The target is the transcriptional regulator MraZ from Oscillospiraceae.

Target sequence: MLMGQYEHSIDPKNRINFPAKFREQLGESFILTVGLDECVAVYSAEEWDKLEQKINQLPMSRGRSIKRYFFSNAVTVEPDKQGRILLPTHLREYAHLEKDVIVTGASDHAEIWDVTRWQNYIGHLTSESVAEELDSLEF

Starting nanobody, numbered sequentially along the chain: QVQLVESGGGLVQSGDSLRLSCTASGRTFREYIMGWYRQAPGKRRELVADIFSSGNAIYADSVKGRFTISRDNTKDTVYLQMNSLKPEDTAVYYCNALSLEEVADYWGKGTQVTVSS

All structures and binding outcomes here are computed predictions, not measurements.

## Trial 1: position 99

The edit is S to R at position 99, in the binder's CDR3, where the serine has no steady contact with the target. Predicted affinity rises sharply, and the variant becomes the parent sequence.

R99 has no steady contact either, so any effect is probably indirect. The binder's L100 now packs against target I55, its E101 makes a backbone hydrogen bond to target K54, and its S54 bonds to target Y69. Some CDR2 contacts go, including the hydrogen bond from binder D50 to target S65.

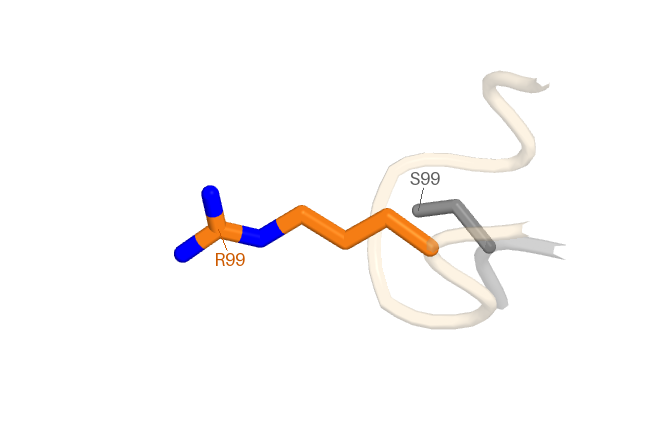
S to R at position 99, with the old side chain gray and the new one orange; no target residue (blue in these close-ups) is near enough to be drawn. The close-ups each come from a single predicted structure, whose polar contacts are dashed; the text follows the consensus of the predictions, so the two can differ.

## Trial 2: position 53

The edit is S to T at position 53, in CDR2. The serine lies against target D37 and makes a backbone-to-backbone hydrogen bond with target L36. Carrying threonine, the binder is predicted to be far weaker than the parent sequence, which stays.

The variant has no reliably predicted pose. A branched side chain may fit poorly where the two backbones meet.

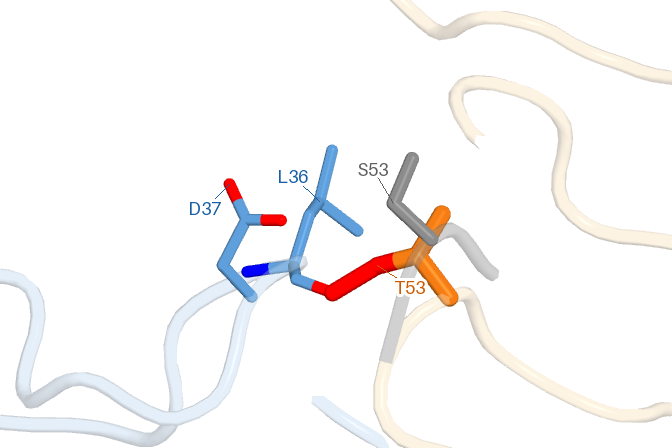
S to T at position 53, with target L36 and D37.

## Trial 3: position 52

The edit is F to Y at position 52, in CDR2, where the ring rests on target L36 and Y69. With tyrosine in place, the binder appears in the models to match the parent sequence, and the edit is not kept.

Y52 touches the same residues, which suggests that the ring does the work and the hydroxyl is simply tolerated.

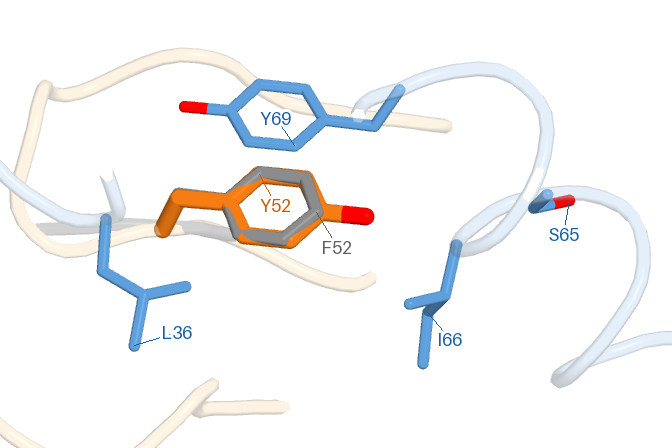
F to Y at position 52, with target L36, S65, I66 and Y69.

## Trial 4: position 58

The edit is I to N at position 58, a CDR2 residue that touches target S65. Swap in asparagine and predicted binding ends up about level with the parent sequence, which is unchanged.

N58 still touches target S65, and binder F52 picks up target I66. This contact with a small polar residue seems not to need a hydrophobic side chain.

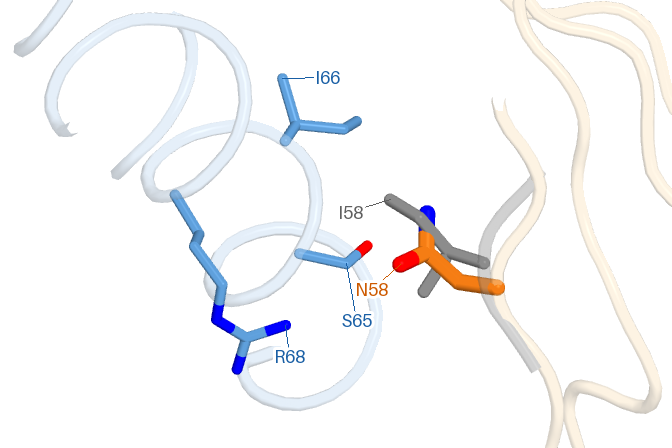
I to N at position 58, with target S65, I66 and R68.

## Trial 5: position 52

The edit is F to L at position 52, replacing the ring that sits against target L36 and Y69. In simulations of the complex, the variant is predicted to bind far less favorably than the parent sequence and is dropped.

No dependable pose emerges. Leucine is hydrophobic too, so the site likely needs the breadth of a flat ring.

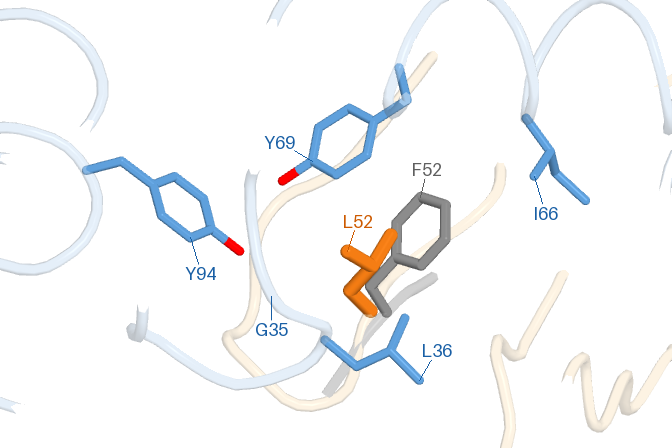
F to L at position 52, with target G35, L36, I66, Y69 and Y94.

## Trial 6: position 56

The edit is N to H at position 56, in CDR2, where the asparagine leans on target Y69. Predicted affinity is raised relative to the parent sequence, and the edit is carried forward.

H56 keeps that contact, and its ring may pack better against the tyrosine than an amide does. Binder F52 also reaches target F70, while binder S54 loses its hydrogen bond to target Y69.

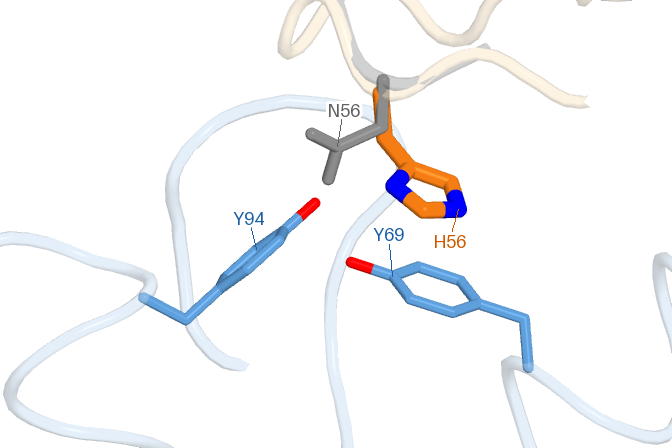
N to H at position 56, with target Y69 and Y94.

## Trial 7: position 50

The edit is D to F at position 50, in CDR2, where the aspartate forms a salt bridge with target R62. Carrying phenylalanine, the binder is predicted to be stronger than the parent sequence and takes its place.

F50 lies along R62, S65 and I66 of a target helix. Binder I33 and F52 gain contact with target I66, and binder S54 regains its bond to target Y69. Packing is lost between binder Y37 and target R62, and between binder F52 and target F70. Covering the helix's nonpolar surface is probably worth more than the salt bridge.

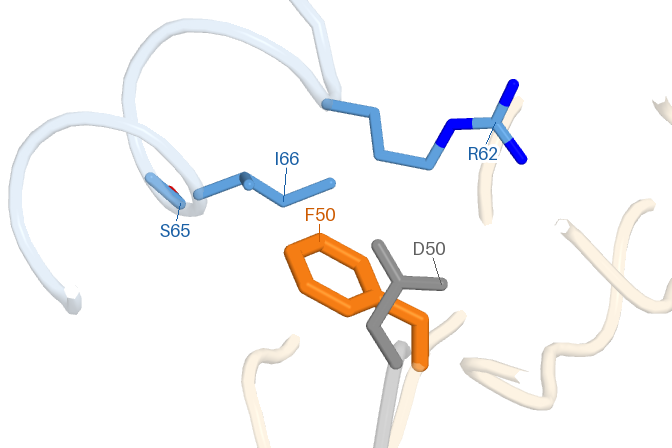
D to F at position 50, with target R62, S65 and I66.

## Trial 8: position 53

The edit is S to A at position 53, where the serine touches target D37 and pairs with the backbone of target L36. With alanine in place, modelled binding matches the parent sequence, so serine stays.

A53 preserves both interactions. The hydroxyl seems dispensable, as expected for a hydrogen bond made by the backbone.

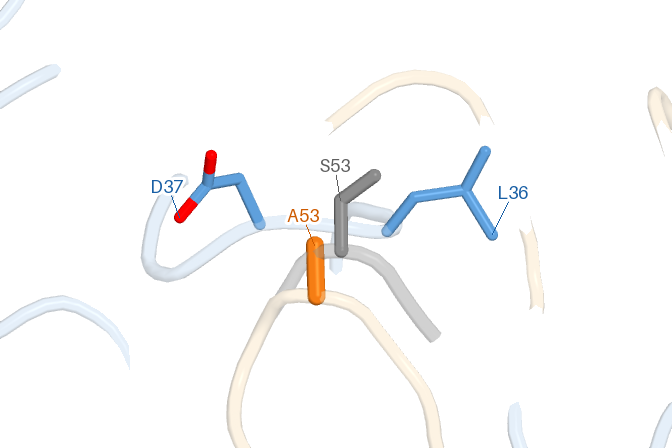
S to A at position 53, with target L36 and D37.

## Trial 9: positions 52, 58 and 104

The edits are F to Y at position 52, I to N at position 58 and A to K at position 104. Binder F52 contacts target L36, I66 and Y69, binder I58 contacts target S65, and A104 in CDR3 has no steady partner. Swap in all three and the binder ends up stronger by prediction, becoming the parent sequence.

Y52 keeps the ring's contacts, N58 only grazes target S65, and K104 finds no steady partner. The binder's framework L47 gains target S61, and its S54 loses target E38. These contacts do not explain the gain. The first two edits were neutral alone, but in an earlier parent sequence, and the lysine is untested alone, so no single edit can be credited.

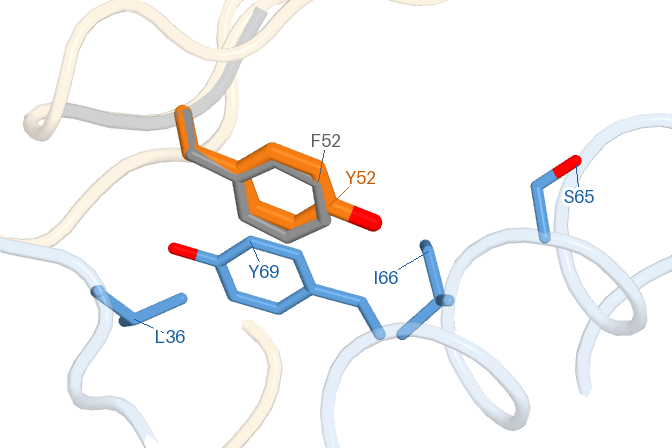
F to Y at position 52, with target L36, S65, I66 and Y69.

## Trial 10: position 50

The edit is F to D at position 50, replacing the ring that covers target R62, S65 and I66. In simulations, the variant is predicted to bind less favorably than the parent sequence, so phenylalanine stays.

D50 restores the salt bridge to target R62 but gives up the ring's packing, and binder L47 leaves target S61. Binder Y37 and V103 gain target R62 and L58 respectively, apparently without making up the loss. As in trial 7, coverage seems to matter more here than charge pairing.

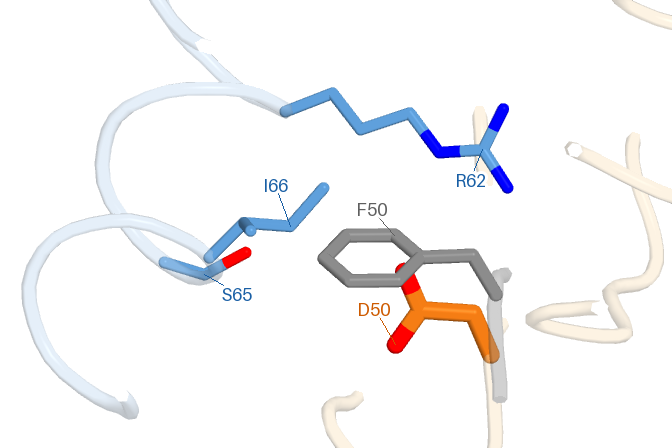
F to D at position 50, with target R62, S65 and I66.

## Trial 11: position 33

The edit is I to L at position 33, in CDR1, where the isoleucine packs against target L36 and I66. Predicted affinity is lowered relative to the parent sequence, and the edit is discarded.

L33 touches the same residues, and binder S54 regains target E38, so the contacts do not account for the drop. Isoleucine's shape may fit this hydrophobic patch better.

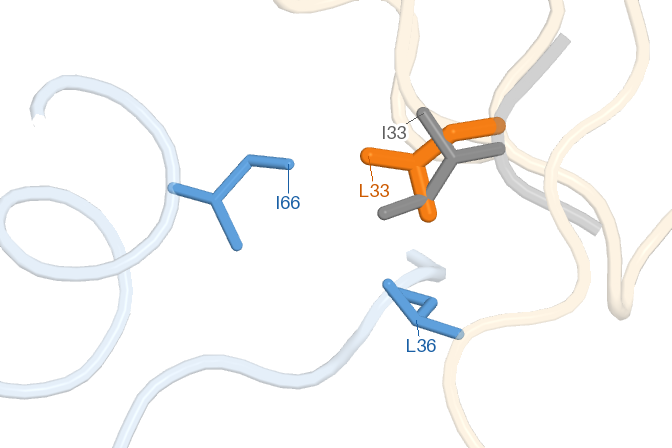
I to L at position 33, with target L36 and I66.

## Trial 12: position 53

The edit is S to Y at position 53, the serine that meets target L36 and D37. Carrying tyrosine, the binder is predicted to be much weaker than the parent sequence, which stands.

Y53 keeps the local contacts, but in the binder's CDR3, L100 loses target L51 and E101 loses its backbone bond to target K54. The bulky ring may shift how the binder sits. Taken with the threonine and alanine results, this suggests the position needs a small, unbranched residue.

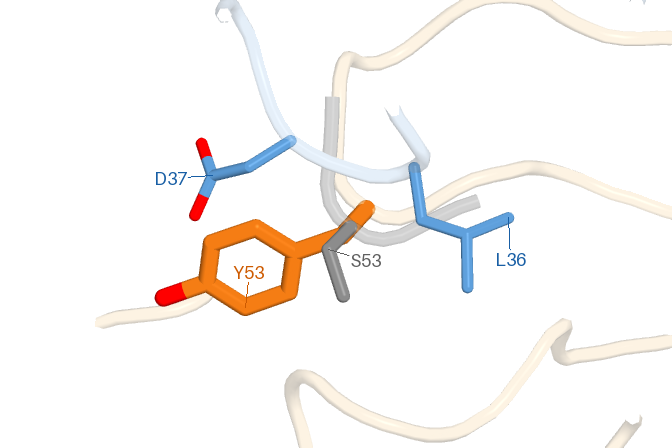
S to Y at position 53, with target L36 and D37.

## Trial 13: position 96

The edit is N to V at position 96, at the base of CDR3, where the asparagine hydrogen-bonds to target R62. With valine in place, the binder appears in the models to fall far short of the parent sequence, and the edit is dropped.

The complex cannot be modelled with confidence. Valine's side chain cannot accept a hydrogen bond, which may leave the arginine short of a polar partner.

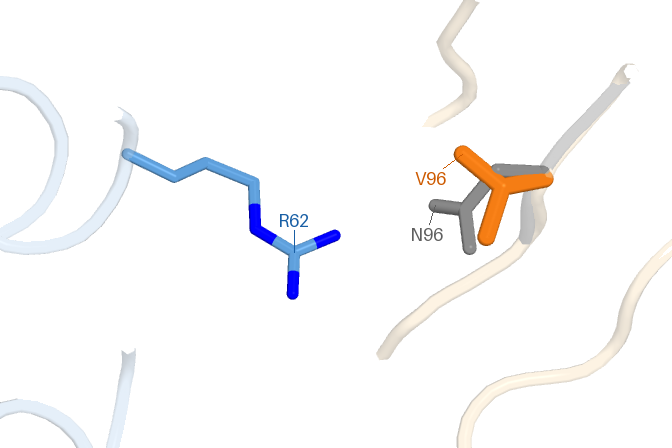
N to V at position 96, laid onto the parent sequence's pose, with target R62.

## Trial 14: positions 54, 96 and 103

The edits are S to P at position 54, N to G at position 96 and V to T at position 103. Binder S54 pairs with the backbone of target L36, touches target D37 and hydrogen-bonds to target Y69 and Y94. Binder N96 bonds to target R62, and binder V103 rests on target K54 and Q57. Swap in all three and predicted binding ends up far weaker, so none is kept.

There is no trustworthy pose. Proline lacks both a backbone NH and a hydroxyl, glycine removes the amide that meets the arginine, and threonine makes a nonpolar side chain polar. Any of these could contribute.

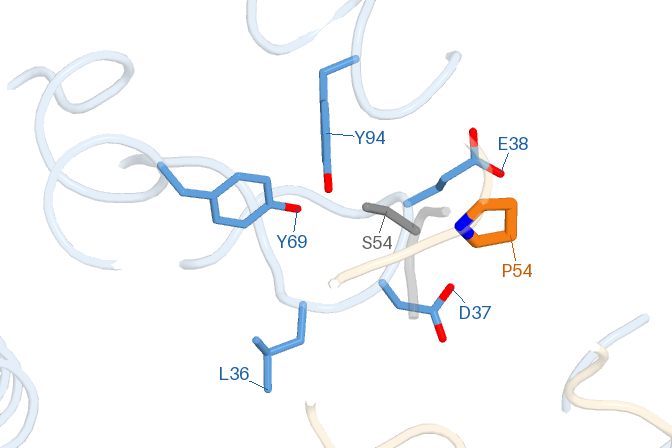
S to P at position 54, laid onto the parent sequence's pose, with target L36, D37, E38, Y69 and Y94.

## Trial 15: position 52

The edit is Y to H at position 52, where the tyrosine contacts target L36, I66 and Y69. In simulations, the variant is predicted to bind far less favorably than the parent sequence, which is retained.

Its placement on the target is uncertain. Histidine is aromatic but smaller and more polar, so the variants at this position together point to a need for a six-membered, largely hydrophobic ring.

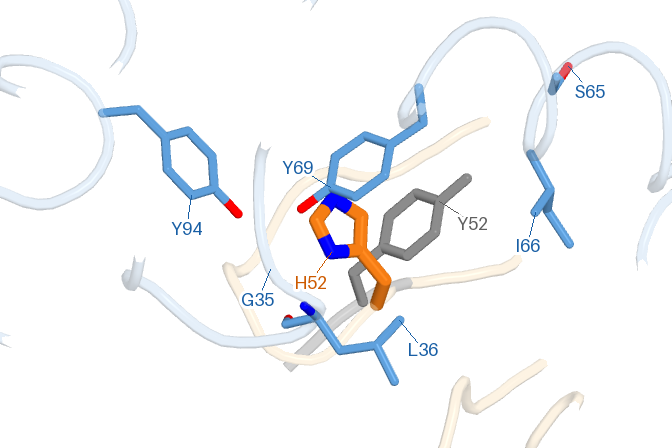
Y to H at position 52, laid onto the parent sequence's pose, with target G35, L36, S65, I66, Y69 and Y94.

## Final design

The best design comes from trial 9. It carries F50, Y52, H56, N58, R99 and K104, and is predicted to bind far better than the start, with a confidently modelled interface.

Final sequence: QVQLVESGGGLVQSGDSLRLSCTASGRTFREYIMGWYRQAPGKRRELVAFIYSSGHANYADSVKGRFTISRDNTKDTVYLQMNSLKPEDTAVYYCNALRLEEVKDYWGKGTQVTVSS

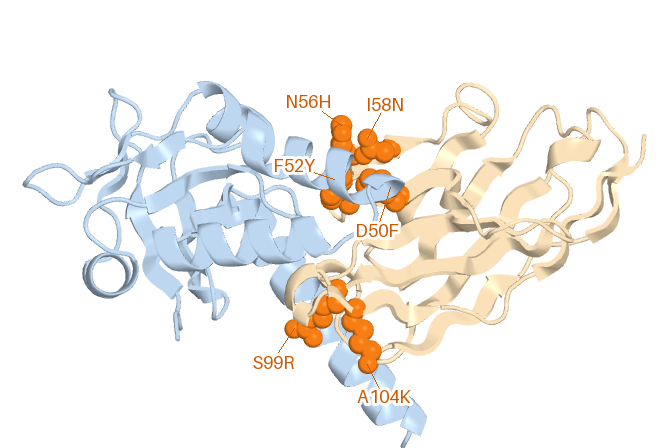
The final complex, with the target pale blue, the binder pale orange and side chains that differ from the start as orange spheres.

## What the target wants

The predictions favor hydrophobic and aromatic cover over target L36, I66 and Y69 and along the helix back to R62. On the binder, that means isoleucine at 33, phenylalanine at 50, phenylalanine or tyrosine at 52, and histidine at 56. They also favor serine or alanine at 53, where the binder pairs with the backbone of target L36. Its neighbor S54 shares that pairing and bonds to target Y69 and Y94, though it is never edited alone.

Target R62 takes polar partners from binder Y37, N96 and D105, with asparagine favored over valine at 96. In the final model, binder L98, L100 and V103 cover the target's L51 to L58 stretch, and binder R30 forms a salt bridge with target D37. Arginine at binder position 99 is favored despite having no steady contact, and position 58 accepts isoleucine or asparagine.

The predictions disfavor branching or bulk at binder position 53, leucine or histidine at 52, leucine at 33, a nonpolar valine at 96, and trading the ring at 50 for a salt bridge.